The binder, a nanobody, covered a helix and the neighbouring loops and strands of a peptidase A2 domain-containing protein from the Terrabacteria group. All structures and binding effects came from computer models, not from measurement.

Target sequence: MGTFRQHIEVGSSEAGPFAPVEALVDTGATYTLLPRAVVAPLGVRPREREEFILAGGRMVEREIAIVVVRLDGRTRPTVCVIDDVAPNALLGTVTLEGFGLAVDPVNRRLIPAPKYLA

Starting nanobody: QVQLQESGGGLVQPGGSLRLSCAASGDTSNINSVGWYRQAPGHQRELVAVKWSNGLELYTESVKGRFTISRDNARKMVYLQMNSLKPEDTAVYYCNALKITRRGGTTRYYDYWGQGTQVTVSS

Folding the sequences together gives this model.
Amino acid sequence: MGTFRQHIEVGSSEAGPFAPVEALVDTGATYTLLPRAVVAPLGVRPREREEFILAGGRMVEREIAIVVVRLDGRTRPTVCVIDDVAPNALLGTVTLEGFGLAVDPVNRRLIPAPKYLA
Amino acid sequence: QVQLQESGGGLVQPGGSLRLSCAASGDTSNINSVGWYRQAPGHQRELVAVKWSNGLELYTESVKGRFTISRDNARKMVYLQMNSLKPEDTAVYYCNALKITRRGGTTRYYDYWGQGTQVTVSS
Repeated sequence: MGTFRQHIEVGSSEAGPFAPVEALVDTGATYTLLPRAVVAPLGVRPREREEFILAGGRMVEREIAIVVVRLDGRTRPTVCVIDDVAPNALLGTVTLEGFGLAVDPVNRRLIPAPKYLA
Repeated sequence: QVQLQESGGGLVQPGGSLRLSCAASGDTSNINSVGWYRQAPGHQRELVAVKWSNGLELYTESVKGRFTISRDNARKMVYLQMNSLKPEDTAVYYCNALKITRRGGTTRYYDYWGQGTQVTVSS
């Protein structure tokens, strides 16, 4: 399972300002995870709490927010999980698909992907 | 507990300068970030500047190059130097600090705000 680091920028709105974030690209993660230490000072507010299933089946509850991401020359909103435990951000598949991106596991980079309507 | 108190606001002409101060008291350990926000009448509070403990600084676009945030940990002070002030900078300015602690597997965050100081820029 190849993971790699990707530079992104994160803000609370499309007007910014945007903070630089180095995120681990992880196609095993559905949602992007962002550390509270990074996003709370930008004014990102939790929208709700949801239950998630960890590896091994254990249930946990985490806060969900909407953030704006700059990536691949585009600026788009995405759902994220606010993470209090790990210091590193994760870039998940919901965000990647929203940017029309896929992972090239051989060259460990993001590449364009076809977008299917339906 | 952390208490924040702003000072240094006032009336200034366009093009002028002000330095806002924020005195922190109480247990100031484990401060993750300090920041300044502002709110004009009829508007939502907006981020002006933030400084993380790792030294990263970020400014809203309208103040970039004119405002500078700084922190003096020994004196428990946060500053906002505001240069080249414009009428659109008129607002109440609030100091903010975010404290994050971890104890066992539990993480807690504390978001502290001052009471605000008025800045008015008019001819």

Residues are numbered sequentially along each chain, not by an antibody scheme. At the start, the binder's CDR1 and W52 met the target helix around A37 and P41, L56 and L58 lay across target residues P17 to P20, and CDR3 extended to the target's D84. Each step modified the parent, the best design so far.

## Step 1: V50A

With V50A, predicted binding fell sharply. This CDR2 valine had only grazed the target's P41, yet the alanine variant had no reliable pose. The valine's bulk may have supported neighbouring side chains.

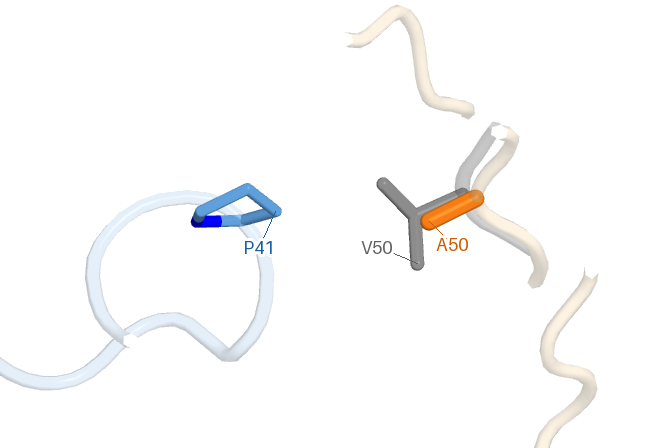
V50A beside target P41, with the old side chain gray, the new one orange and target residues blue. Here and below, any dashes link polar atoms that lie close in one sampled model; the text counts only contacts that most of the models share.

## Step 2: V50Y

V50Y left predicted binding about unchanged. The larger ring packed against the target's P41, but the binder sat differently and gained no net advantage. V50 was kept.

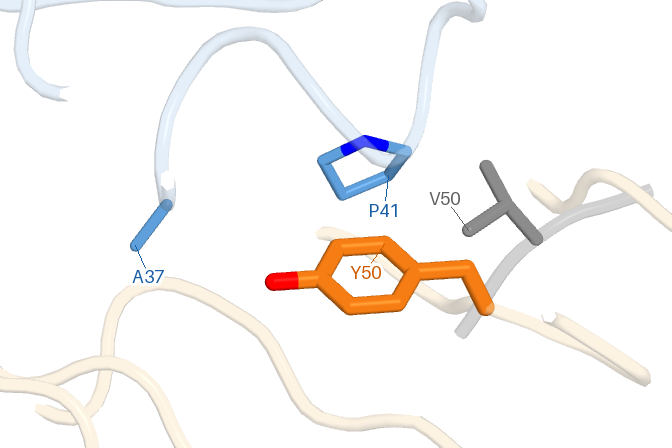
V50Y with target A37 and P41.

## Step 3: L98W

The L98W variant was a stronger predicted binder and became the parent. In CDR3, leucine had packed on the target's P41, whereas tryptophan covered A40 as well. Its broad ring probably suited these small nonpolar residues. The binder's L47 also gained target L42, and its Y109 picked up target A37 as I100 drew away.

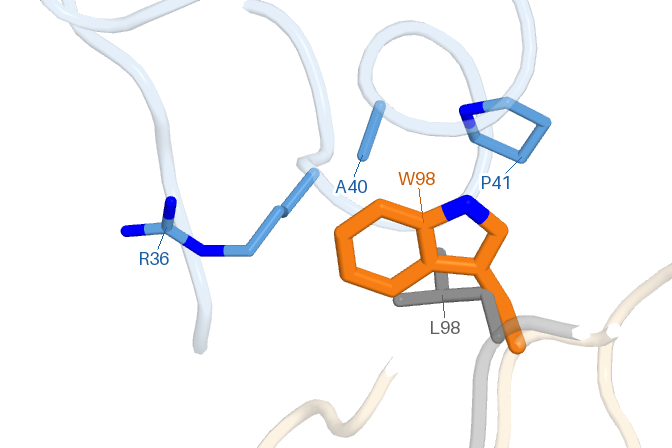
L98W with target R36, A40 and P41.

## Step 4: V50L, Y59G, I100V

Under V50L, Y59G and I100V, predicted binding dropped steeply. L50 packed on the target's P41 and L42, but the binder's L47 lost L42. Position 59 in CDR2 still brushed target P17, and position 100 lost its faint contact with A37. No single swap could be blamed.

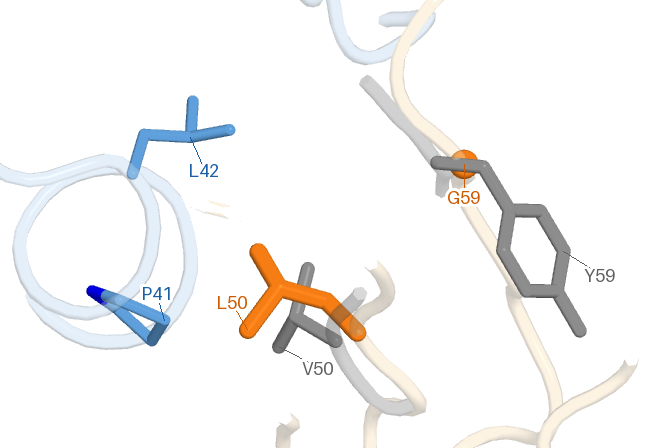
V50L and Y59G with target P41 and L42.

## Step 5: S33R, Y59N, Y109R

S33R, Y59N and Y109R greatly weakened predicted binding, leaving no dependable pose. In the parent, S33 of CDR1 lay against the target's P41, and Y109 of CDR3 against R36, A37 and D84. Arginine may have crowded the proline or been repelled by R36.

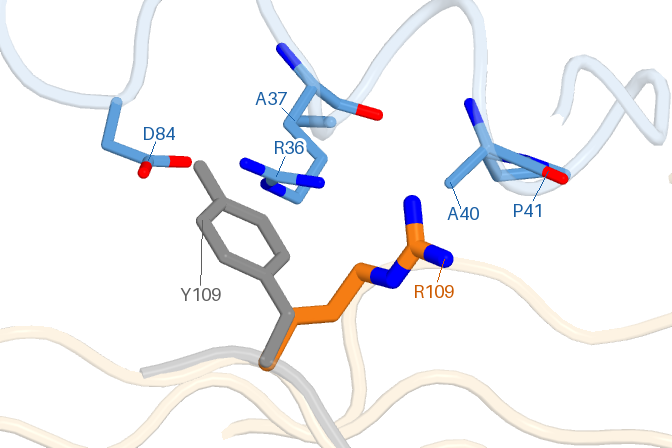
Y109R overlaid on the parent's pose, with target R36, A37 and D84.

## Step 6: S33N, L58I, I100F

The variant with S33N, L58I and I100F was a far weaker predicted binder. In an altered pose, position 33 left the target's P41, position 58 in CDR2 traded P17, F18 and A19 for L42, and F100 met E22. These new contacts apparently did not replace the old ones.

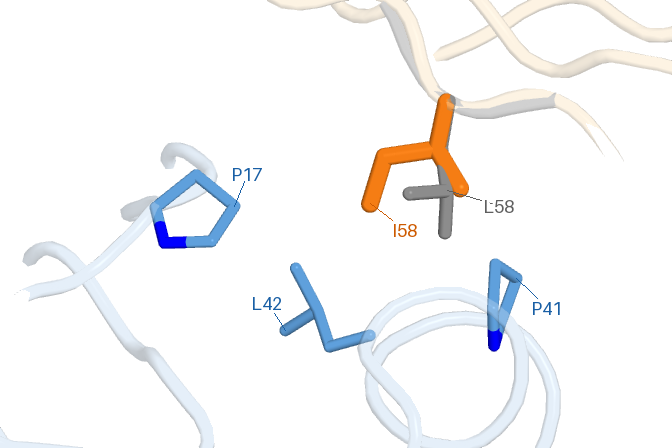
L58I with target P17, P41 and L42, the parent overlaid on the new pose.

## Step 7: N32I, S33Y, Y59M

Predicted binding declined steeply with N32I, S33Y and Y59M, and the binder could not be placed with confidence. N32 in CDR1 had hydrogen-bonded to the backbone of the target's A37, which an isoleucine side chain cannot do. Tyrosine may also have been too large beside P41.

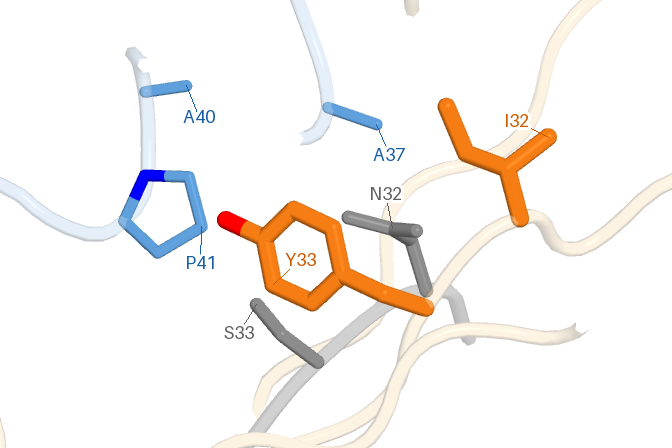
S33Y and N32I with target A37, A40 and P41.

## Step 8: W98F, T107I, Y109A

W98F, T107I and Y109A severely reduced predicted binding. T107 in CDR3 had only skimmed the target's D84, but the other swaps shrank the ring over A40 and P41 and removed the one on R36. That loss of surface might explain why no credible pose emerged.

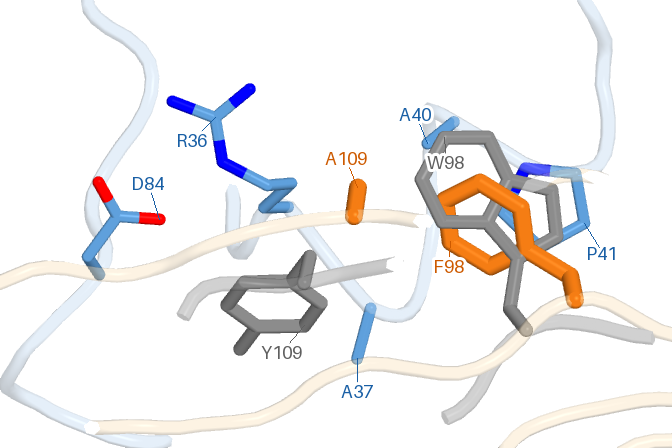
W98F and Y109A with target R36, A37, A40, P41 and D84.

## Step 9: V50S, T107L, Y109F

Carrying V50S, T107L and Y109F, the design was a much poorer predicted binder, with no settled pose. Serine reduced the bulk at position 50, as alanine had, and the other swaps removed hydroxyls near the target's D84. Their effects could not be separated.

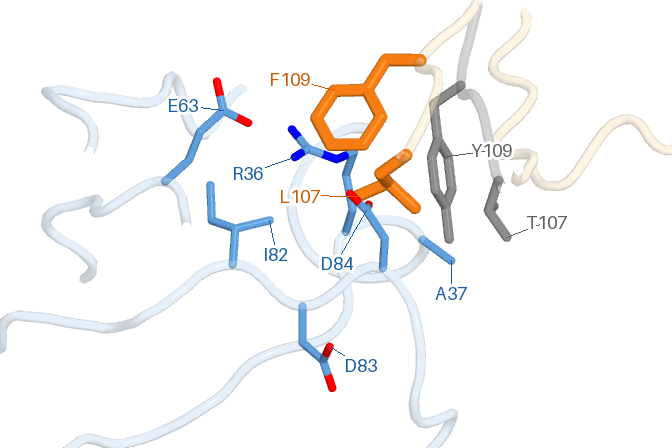
Y109F and T107L overlaid on the parent's pose, with target R36, A37 and D84.

## Step 10: N32D, S33P, Y59E

With N32D, S33P and Y59E, predicted binding went far down and the pose was uncertain. Aspartate lacks the amide that probably donated the hydrogen bond to the target's A37, and proline may have distorted CDR1 beside P41.

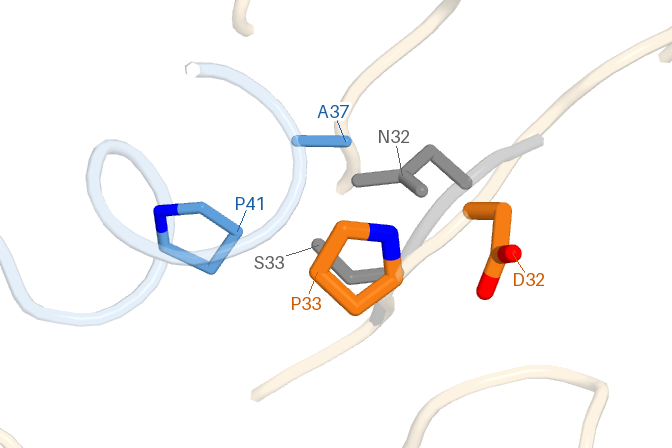
N32D and S33P overlaid on the parent's pose, with target A37 and P41.

## Step 11: S33E, L58I, W98L

S33E, L58I and W98L weakened predicted binding greatly, yielding no trustworthy pose. Together they introduced a charge near the target's nonpolar P41, reshaped the side chain on P17 to A19, and undid the favorable swap of step 3.

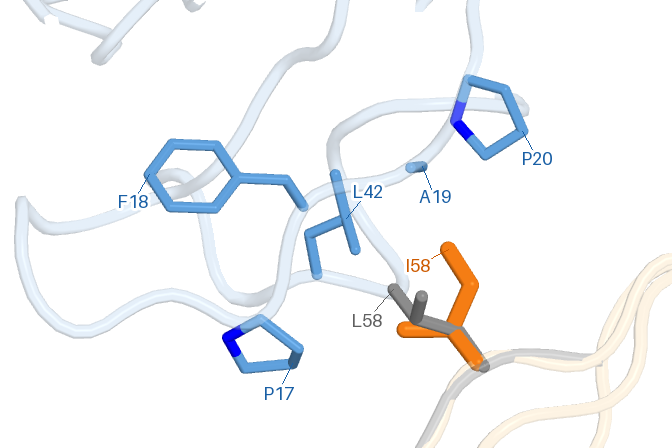
L58I overlaid on the parent's pose, with target P17, F18 and A19.

## Step 12: N32Y

The N32Y variant was a far weaker predicted binder. Asparagine had packed on and hydrogen-bonded to the target's A37, whereas tyrosine gave no convincing pose. The ring may not have fitted among this parent's side chains.

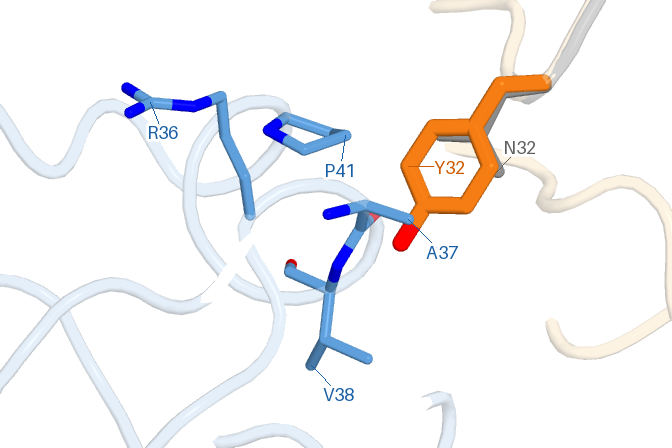
N32Y overlaid on the parent's pose, with target A37, V38 and P41.

## Step 13: L58M

Predicted binding went down with L58M. Methionine kept leucine's contacts with the target's P17, F18 and A19 and added P20, so the contacts did not explain the loss. Its greater flexibility was one possible cost.

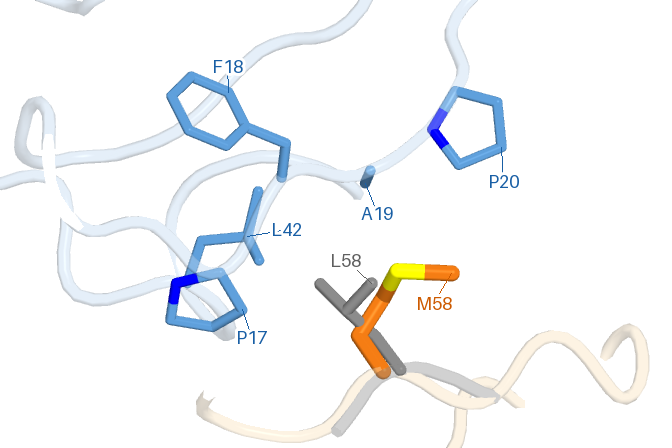
L58M with target P17, F18, A19 and P20.

## Step 14: W52F, T107I, Y109H

W52F, T107I and Y109H sharply lowered predicted binding. W52 in CDR2 had hydrogen-bonded to the target's A37 backbone and packed on V38, P41 and L42. Phenylalanine, lacking a side-chain donor, kept only P41, and the binder's N32 stopped packing on A37. New contacts from I107 to target D84 and V85, I100 to A37, and a hydrogen bond from H109 to D84 apparently did not compensate.

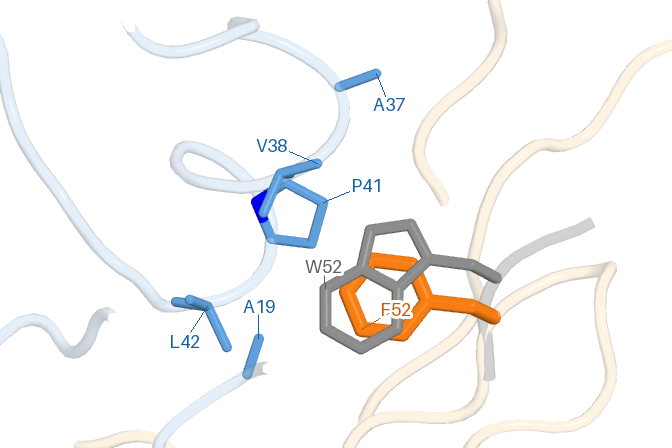
W52F with target A37, V38, P41 and L42.

## Step 15: N32Y, W52Y, T107V

The variant with N32Y, W52Y and T107V was a stronger predicted binder and became the parent. Y32 kept the contacts with the target's A37 and added P41. Y52 gave up L42 but still packed on V38 and P41, and its hydrogen bond went to the V38 backbone instead of A37. V107 only grazed D84 and V85, while the binder's T60 and Y109 gained hydrogen bonds to the backbones of target A15 and D84.

N32Y alone had been very unfavorable, so its effect depended on the accompanying swaps. The smaller ring at position 52 may have made room for it.

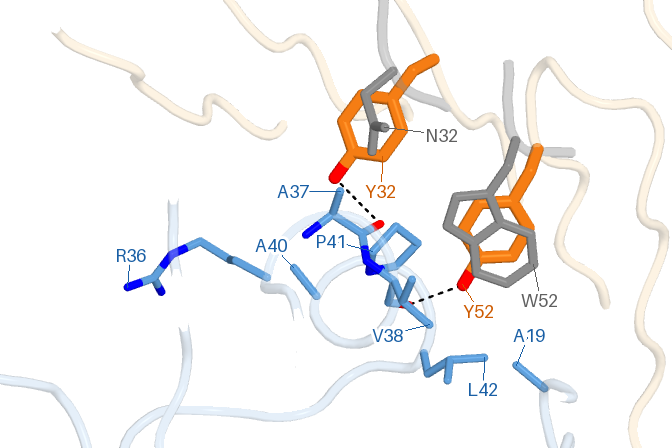
W52Y and N32Y with target A37, V38, P41 and L42.

## Step 16: W98F

With W98F, predicted binding fell steeply. Phenylalanine still packed on the target's A40 and P41, but the binder's Y32 lost both its hydrogen bond to A37 and its packing on P41. Tryptophan may therefore have helped hold CDR1 against the helix.

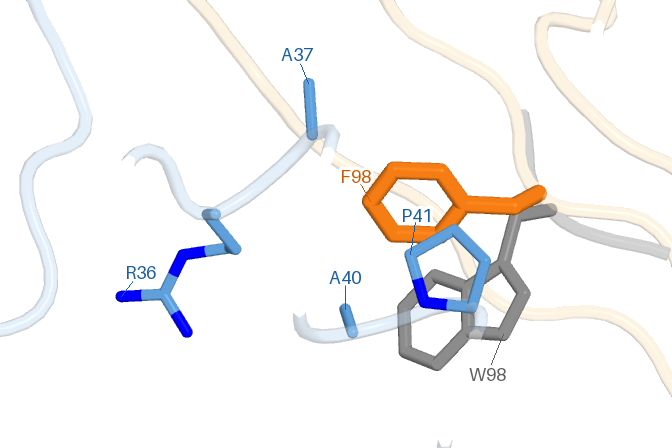
W98F with target A37, A40 and P41.

## Step 17: S33A, S53D, D111E

S33A, S53D and D111E strengthened predicted binding and were kept. A33 packed on the target's P41 as serine had, and position 53 in CDR2 remained out of steady contact. In CDR3, the longer E111 formed a salt bridge with target R45 that aspartate had not made. The binder's V50 settled onto P41, while L58 lost P17. The salt bridge plausibly helped, but no swap was tested alone.

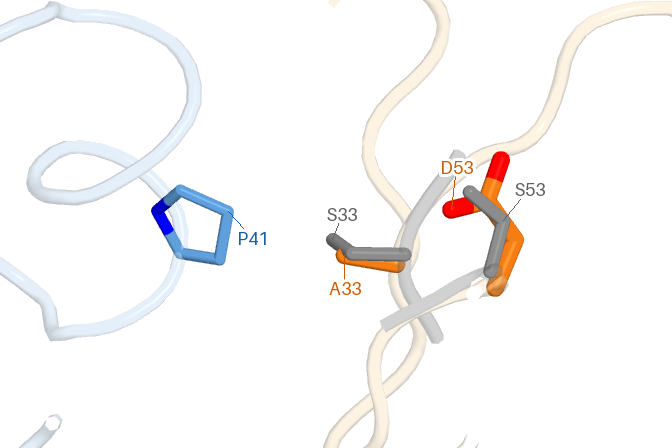
S33A and S53D with target P41.

## The final design

The step 17 design was the best overall, with a confidently modelled interface and far stronger predicted binding than the start. It carried N32Y, S33A, W52Y, S53D, L98W, T107V and D111E.

Final nanobody: QVQLQESGGGLVQPGGSLRLSCAASGDTSNIYAVGWYRQAPGHQRELVAVKYDNGLELYTESVKGRFTISRDNARKMVYLQMNSLKPEDTAVYYCNAWKITRRGGTVRYYEYWGQGTQVTVSS

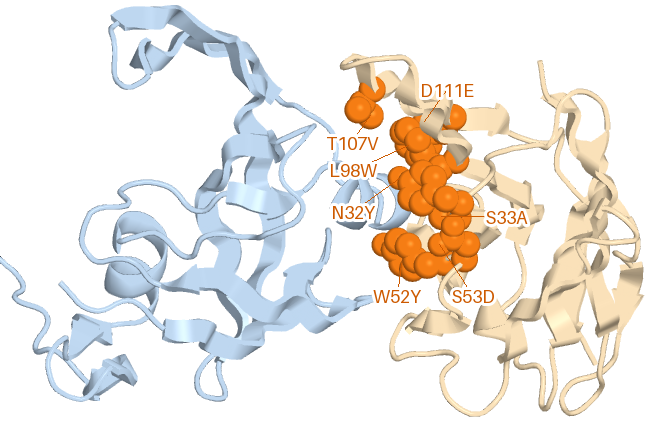
The final complex, with the target pale blue, the binder pale orange and side chains changed from the start as orange spheres.

The predictions favored enclosing the target's P41 with aromatic and small nonpolar side chains. Tryptophan at binder position 98 had the clearest support, outperforming leucine and phenylalanine in single swaps. Tyrosines at 32 and 52, introduced together, combined packing with hydrogen bonds to the helix backbone, while A33 and V50 filled in beside them.

Around this core, the favored design kept L58 on the target's F18 and A19, and Y109 on R36, A37 and D84. Acidic side chains paired with peripheral arginines, binder E111 with target R45 and E61 with R70.

The predictions argued against shrinking positions 50 or 98, methionine at 58, and tyrosine at 32 without its companion swaps. Large or charged residues at 33, phenylalanine at 52 and replacements of Y109 also fared poorly, although they were tested only in combinations.